# Side-chain replacements in a nanobody against a Streptomyces DUF4242 protein

The target is a DUF4242 domain-containing protein from Streptomyces.

Target sequence: MYLVHARLRTVPPAEVPDDLREAARTGLCPADGVEHLAVHPQSADLFTLGFYLLSDSLEEAEQHAESVCRRLLAARALPESRLLGVGVPLMPVSLPDRWADSR

Starting nanobody, numbered sequentially along the chain: QVQLQESGGGLVQAGGSLRLSCAASGRTFSTMVMGWFRQAPGKEREFVAAVSWSGGSTYYADSVKGRFTISRDNAKNTVFLQMNSLKPEDTAVYYCAGNKENFFYFEPEFYDYWGKGTQVTVSS

In silico complex, binder last:
Amino acid sequence: MYLVHARLRTVPPAEVPDDLREAARTGLCPADGVEHLAVHPQSADLFTLGFYLLSDSLEEAEQHAESVCRRLLAARALPESRLLGVGVPLMPVSLPDRWADSR
Amino acid sequence: QVQLQESGGGLVQAGGSLRLSCAASGRTFSTMVMGWFRQAPGKEREFVAAVSWSGGSTYYADSVKGRFTISRDNAKNTVFLQMNSLKPEDTAVYYCAGNKENFFYFEPEFYDYWGKGTQVTVSS
Repeated sequence: MYLVHARLRTVPPAEVPDDLREAARTGLCPADGVEHLAVHPQSADLFTLGFYLLSDSLEEAEQHAESVCRRLLAARALPESRLLGVGVPLMPVSLPDRWADSR
Repeated sequence: QVQLQESGGGLVQAGGSLRLSCAASGRTFSTMVMGWFRQAPGKEREFVAAVSWSGGSTYYADSVKGRFTISRDNAKNTVFLQMNSLKPEDTAVYYCAGNKENFFYFEPEFYDYWGKGTQVTVSS
């Protein structure tokens, strides 16, 4: 299982909605192939989505995360935003309880 | 401080190949994600490819996937872009860029260091 972060900025700049987590999770379809979606508001106009994926490689997981993120944007399940990038967080093995936003 | 210098651009016919190089000066090269962007006339600078600090992970824009290969040599402080099966649509100024965060940003504003660019022209 891979955890991939996608970082987004609202456009035009606006506060990230309080219901972002629920809206993003509700916008997922089974066909998206996302095992879990974590949502991290970071500042007024920045947020991060954490995609948990059962891809065959890290490169495939990163492409999968970008593809689902763009589908969610097109479906308006997220506030209008620009996808800034994708990546894997540097994950110390000693942080399992604070690993993903499973809450 | 890092300075980046691209080389290897030129004129090539469609279907041909070019190899771009980007030489870096400074001690922080091995702690940066290195990437390539390109800008065609009248268009915004767009992401092409990036390679992680170690060279162990790469990411490509859909338009170049399968045709372009990014790599790096940390001992020589150099990043490369092998461009195969070139198309007229690949015609642009190609820029080398460095990002201090270990993350594949698609937006130029997140890259801290830039080369001056090298022209690639693909004729039909």

All structures here are modeled, and every effect on binding is a prediction rather than a measurement.

## Phe106Leu

If Phe106Leu is made, the binder is predicted to bind far worse than its parent, the best design so far. In CDR3, Phe106 rests against target Glu66 and Leu83 through Val86, with a main-chain hydrogen bond to Leu84. The mutant has no reliable pose, which suggests that leucine cannot substitute for the broad, flat ring. Phenylalanine stays.

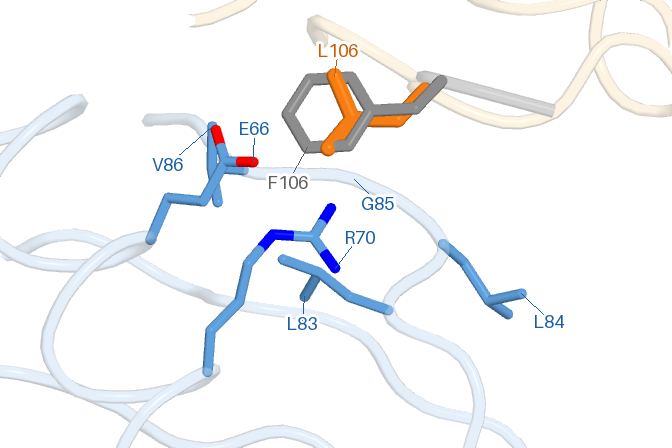
Phe106Leu, with the old side chain gray, the new one orange, and target residues including Glu66, Leu84 and Val86 blue. Each close-up shows one of several predicted models, with close polar atoms joined by dashes; the text counts only contacts that most of the models share.

## Phe103Met

Against the parent, Phe103Met is predicted to give a poorer binder. Methionine at this CDR3 position still covers target Gly85, Val86 and Gly87, but loses the ring's contacts with His5 and Arg7. New hydrogen bonds from binder Ser57, Thr58 and Asn102 apparently do not compensate, and the mutant is dropped.

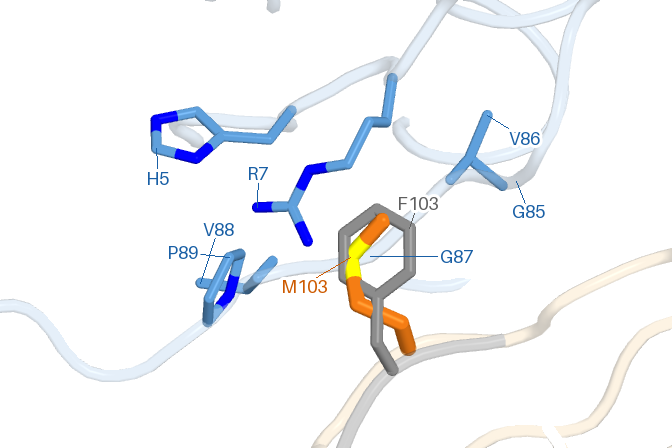
Phe103Met beside target His5, Arg7 and Gly85 through Pro89.

## Tyr59Phe

Carrying Tyr59Phe, the binder is expected to attach more firmly. This CDR2 ring still lies against target Glu62, Gln63 and Val86, and with its hydroxyl gone it trades a hydrogen bond to Glu66 for packing.

Binder Ser57 now touches target Glu59 and hydrogen-bonds to Glu62, while binder Thr58 gains a backbone hydrogen bond to target Glu59. Binder Lys65 and Tyr105 lose some packing, but CDR2 may sit better overall. This mutant becomes the parent.

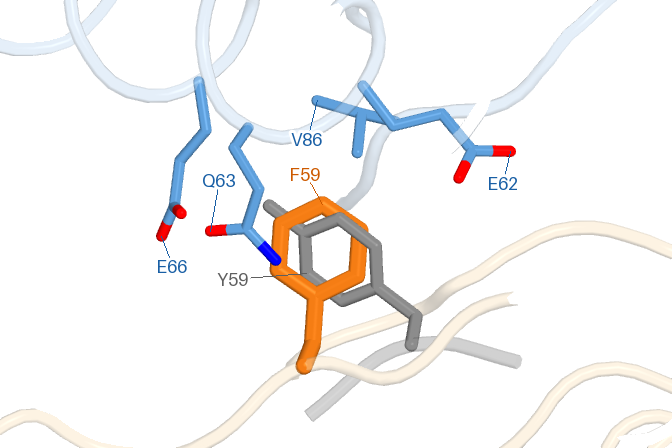
Tyr59Phe among target Glu62, Gln63, Glu66 and Val86.

## Phe104Val

Phe104Val lowers the predicted affinity. Valine preserves this CDR3 position's main-chain hydrogen bond with target Val86, but seems too short to lie against Glu62 and Val86 as the ring does. Binder Thr58 also loses its hydrogen bonding to target Glu59. The parent stands.

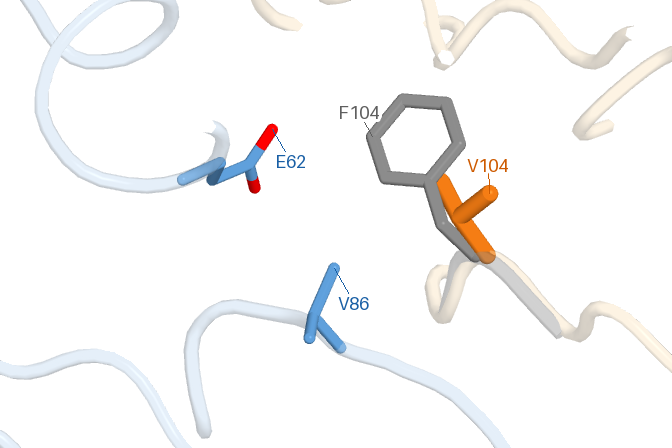
Phe104Val beside target Glu62 and Val86.

## Phe103Pro

Modeling places Phe103Pro far below the parent, with no dependable bound pose. Proline removes the ring that spans target His5, Arg7 and Gly85 through Gly87. It also restricts the backbone, which may distort CDR3 and explain why it fares worse than methionine. Phe103 is retained.

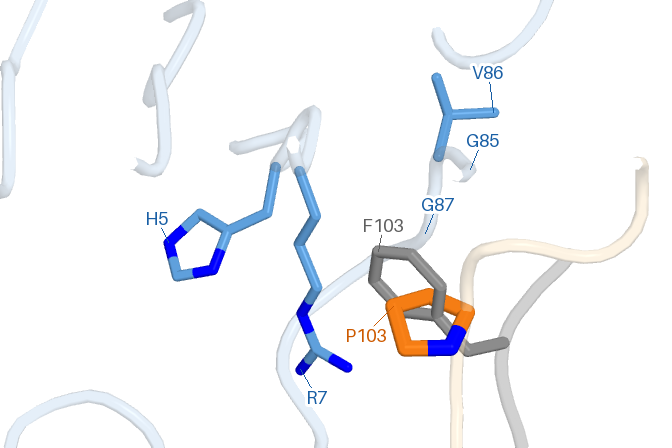
Phe103Pro laid onto the parent's pose, near target His5, Arg7 and Gly85 through Gly87.

## Phe106His

With Phe106His, computed target engagement is greatly reduced, and the binder cannot be placed with confidence. Histidine is aromatic, but smaller and more polar than phenylalanine, so it probably suits the surface around target Leu83 and Leu84 poorly. The replacement is discarded.

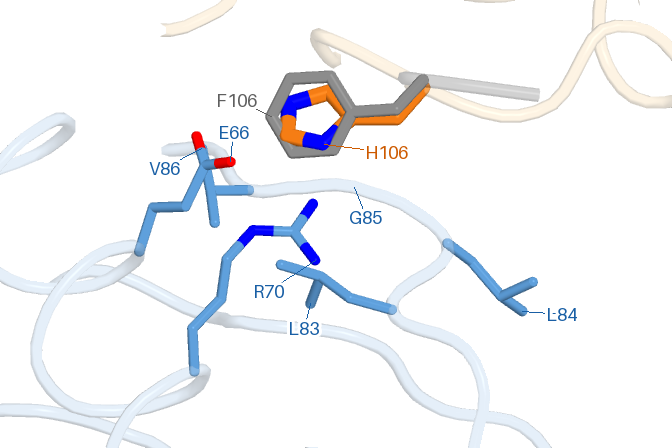
Phe106His with target Glu66, Arg70 and Leu83 through Val86.

## Thr58His

If Thr58His is made, the binder is predicted to bind better. Both residues at this CDR2 position make backbone hydrogen bonds to target Glu59 and Gln63, and both hydrogen-bond to Glu59 through the side chain. The contacts therefore do not explain the gain. His58 joins Phe59 in the parent.

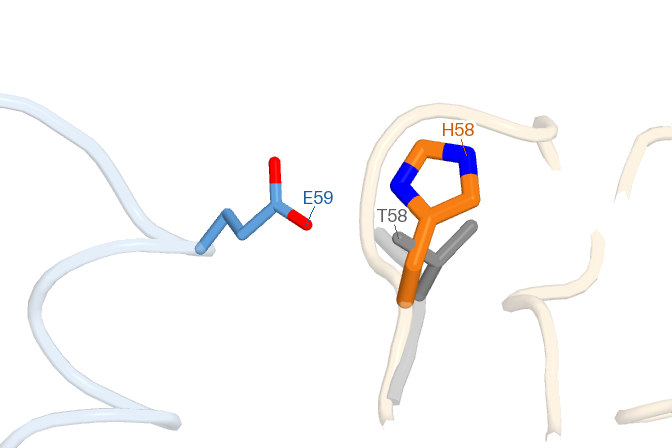
Thr58His beside target Glu59.

## Phe104Val

Against the new parent, Phe104Val is again predicted to leave a poorer binder. The main-chain bond with target Val86 survives, while side-chain contact with Glu62 and Val86 disappears. Nothing is lost elsewhere this time, which strengthens the inference that the ring's own packing matters. Phe104 stays.

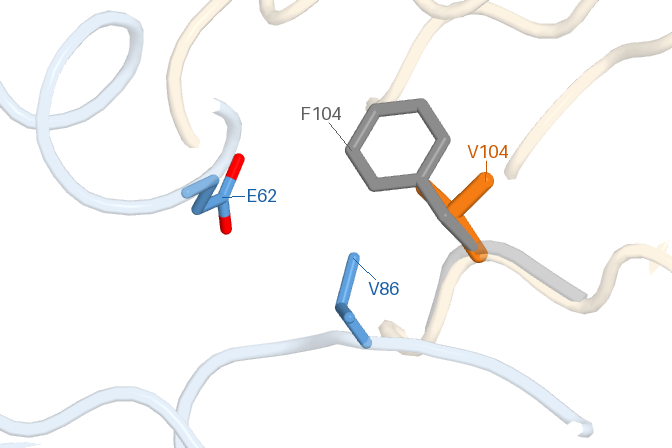
Phe104Val with target Glu62 and Val86.

## Tyr105Arg

Carrying Tyr105Arg, the binder is expected to attach much less firmly. The CDR3 tyrosine hydrogen-bonds to target Arg7, whereas arginine gives up that bond and puts a positive charge beside another. Repulsion probably adds to the cost, and the parent is kept.

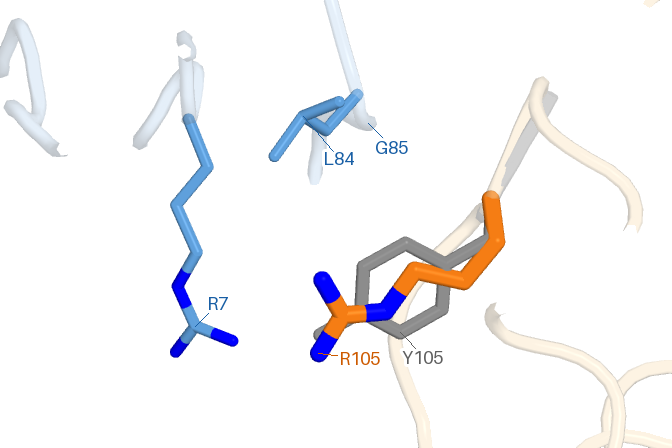
Tyr105Arg near target Arg7, Leu84 and Gly85.

## Glu109Gln

Glu109Gln lowers the modeled affinity. Glutamate at this CDR3 position forms a salt bridge with target Arg9, which glutamine only grazes. Because the side chains are similar in size and shape, the missing negative charge is the likely cause. Glu109 remains.

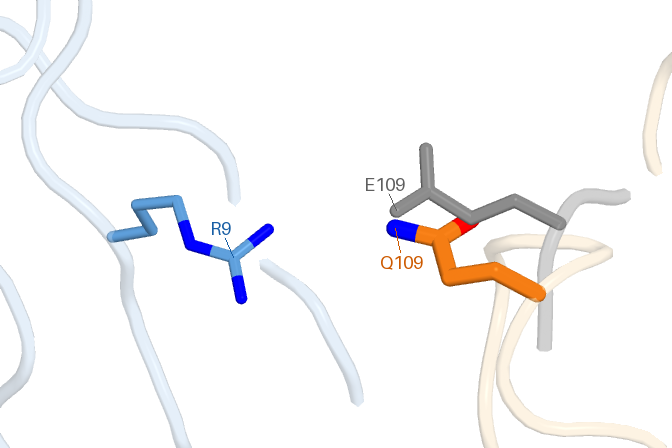
Glu109Gln beside target Arg9.

## Gly55Thr

The prediction puts Gly55Thr above the parent. This CDR2 glycine makes no lasting contact with the target, while threonine reaches target Leu58. Its methyl group may supply a small nonpolar patch that extends the interface. Thr55 is carried forward with His58 and Phe59.

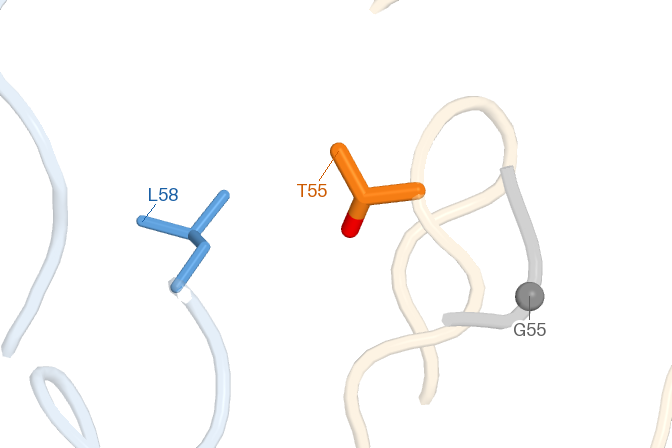
Gly55Thr near target Leu58, with the old binder laid onto the new pose.

## Phe106Tyr

With Phe106Tyr, predicted engagement is reduced relative to the parent. The ring keeps its contacts with target Leu83 through Gly85, and the main-chain bond to Leu84 holds. Packing against target Glu66 gives way to a hydrogen bond, however, and binder Phe104 loses its packing against target Val86. As at binder position 59, a hydroxyl near Glu66 may not repay the cost of shedding water. The mutant is set aside.

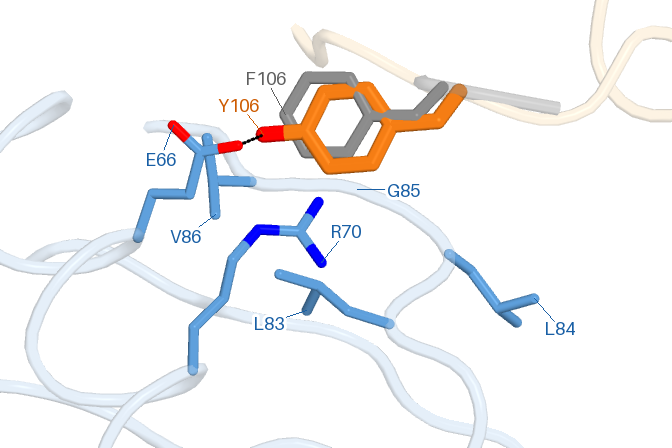
Phe106Tyr among target Glu66, Arg70 and Leu83 through Val86.

## Phe104Tyr

If Phe104Tyr is made, the binder is predicted to bind about equally well. Tyrosine preserves the packing against target Glu62 and Val86, along with the main-chain bond.

Changes elsewhere may cancel out. Binder His58 and Asn102 gain packing against target Glu59 and Leu90, respectively, but His58 loses its backbone bond to target Gln63, and binder Asp62 approaches the like-charged target Glu66. The parent keeps Phe104.

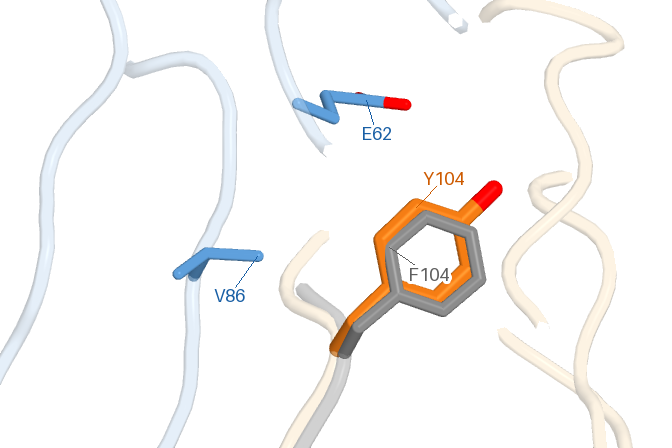
Phe104Tyr beside target Glu62 and Val86.

## Phe103Leu

Compared with the parent, Phe103Leu is predicted to make a poorer binder. Leucine touches target Val86 and Gly87 but misses His5, Arg7 and Gly85. Elsewhere, the binder gains packing against target Leu84 and Leu90 and loses some against Val86 and Arg7. Like methionine, leucine seems unable to match the ring's coverage, and it is not adopted.

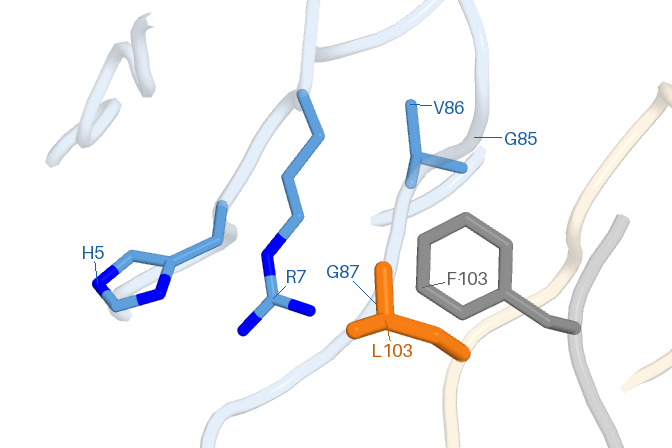
Phe103Leu near target His5, Arg7 and Gly85 through Gly87.

## Glu107Trp

Carrying Glu107Trp, the binder is expected to hold far less firmly. In CDR3, Glu107 forms a salt bridge with target Arg82 and lies against both it and Leu84. Tryptophan instead meets target Gly87 in a shifted pose, and other contacts break, including the salt bridge from binder Glu109 to target Arg9. Lost charge and added bulk may both contribute. Glu107 stays.

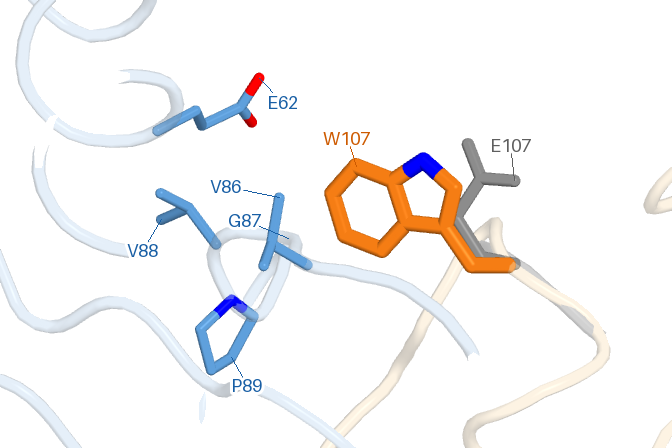
Glu107Trp near target Glu62 and Val86 through Pro89, with the old binder laid onto the new pose.

## Ser57Ile

Ser57Ile sharply lowers the computed affinity. Isoleucine touches target Leu58 and Glu59 but cannot make serine's hydrogen bond to Glu62. Binder Thr55 also loses contact with target Leu58, and binder His58 loses its backbone bonds to target Glu59 and Gln63. The larger, nonpolar side chain seems to unseat this part of CDR2, and the parent stands.

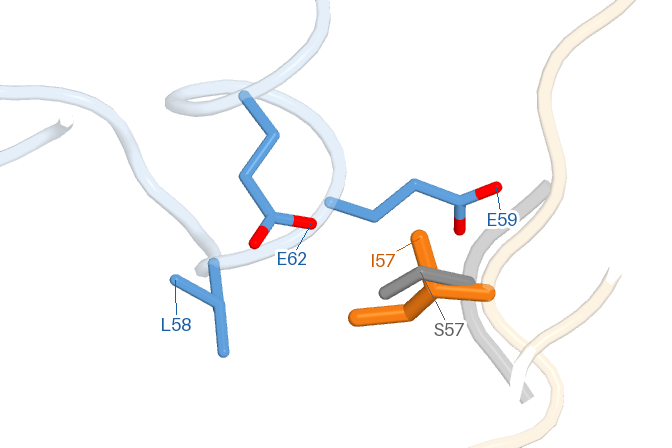
Ser57Ile among target Leu58, Glu59 and Glu62.

## Ser57Thr

Modeling places Ser57Thr roughly level with the parent. Threonine keeps the hydrogen bond to target Glu62 and adds packing against Leu58 and Glu62, while binder Asn102 reaches target Leu90, all without clear benefit. Since threonine branches like isoleucine, its tolerance suggests that the hydroxyl, perhaps together with modest size, is what matters. Ser57 is retained.

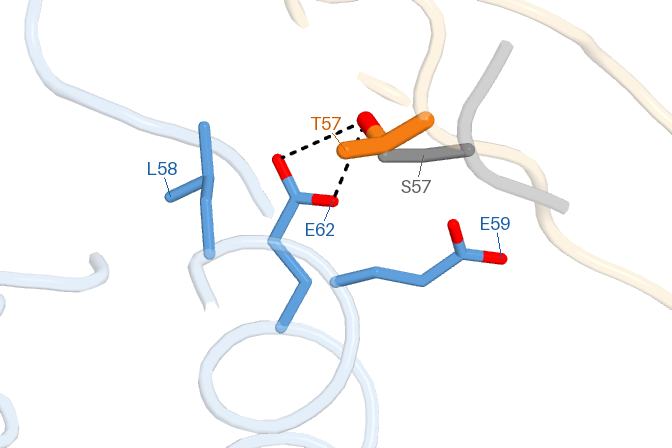
Ser57Thr among target Leu58, Glu59 and Glu62.

## The final design

The best design overall is Gly55Thr + Thr58His + Tyr59Phe, with every replacement in CDR2. It is predicted to bind far better than the starting nanobody, and its interface is modeled with confidence.

Final sequence: QVQLQESGGGLVQAGGSLRLSCAASGRTFSTMVMGWFRQAPGKEREFVAAVSWSTGSHFYADSVKGRFTISRDNAKNTVFLQMNSLKPEDTAVYYCAGNKENFFYFEPEFYDYWGKGTQVTVSS

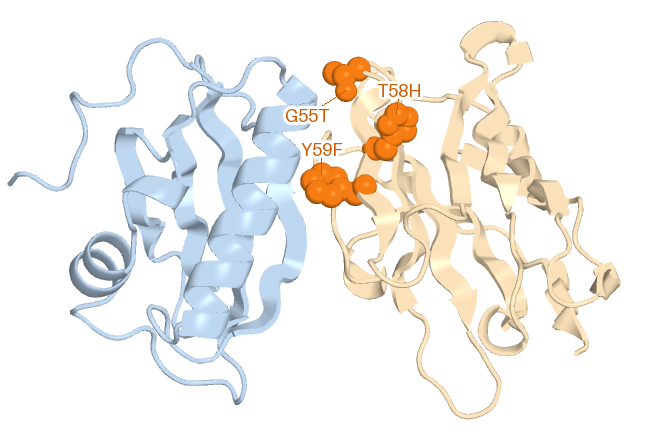
The whole final complex, with the target pale blue, the binder pale orange and the side chains of Gly55Thr + Thr58His + Tyr59Phe as orange spheres.

## What this target wants from a binder

The predictions favor an aromatic CDR3 laid along the target strand from Leu83 to Gly87, with main-chain hydrogen bonds from binder positions 104 and 106. Phenylalanine is the best residue tried at 103 and 106, while 104 accepts phenylalanine or tyrosine.

Around these rings, the modeled interface pairs target arginines with acidic or hydrogen-bonding partners: binder Glu107 with Arg82, Glu109 with Arg9, and Tyr105 with Arg7. Binder Glu101 also pairs with target Arg7, and binder Phe110 rests against target Leu84, though neither is tested by replacement.

In CDR2, which faces the target helix, the predictions prefer threonine at 55, a small hydroxyl-bearing residue at 57, histidine at 58 and phenylalanine at 59. They argue against replacing the CDR3 rings with nonaromatic side chains, making position 106 more polar, placing a positive charge beside target Arg7, removing the acids at 107 and 109, or putting a bulky nonpolar residue at 57.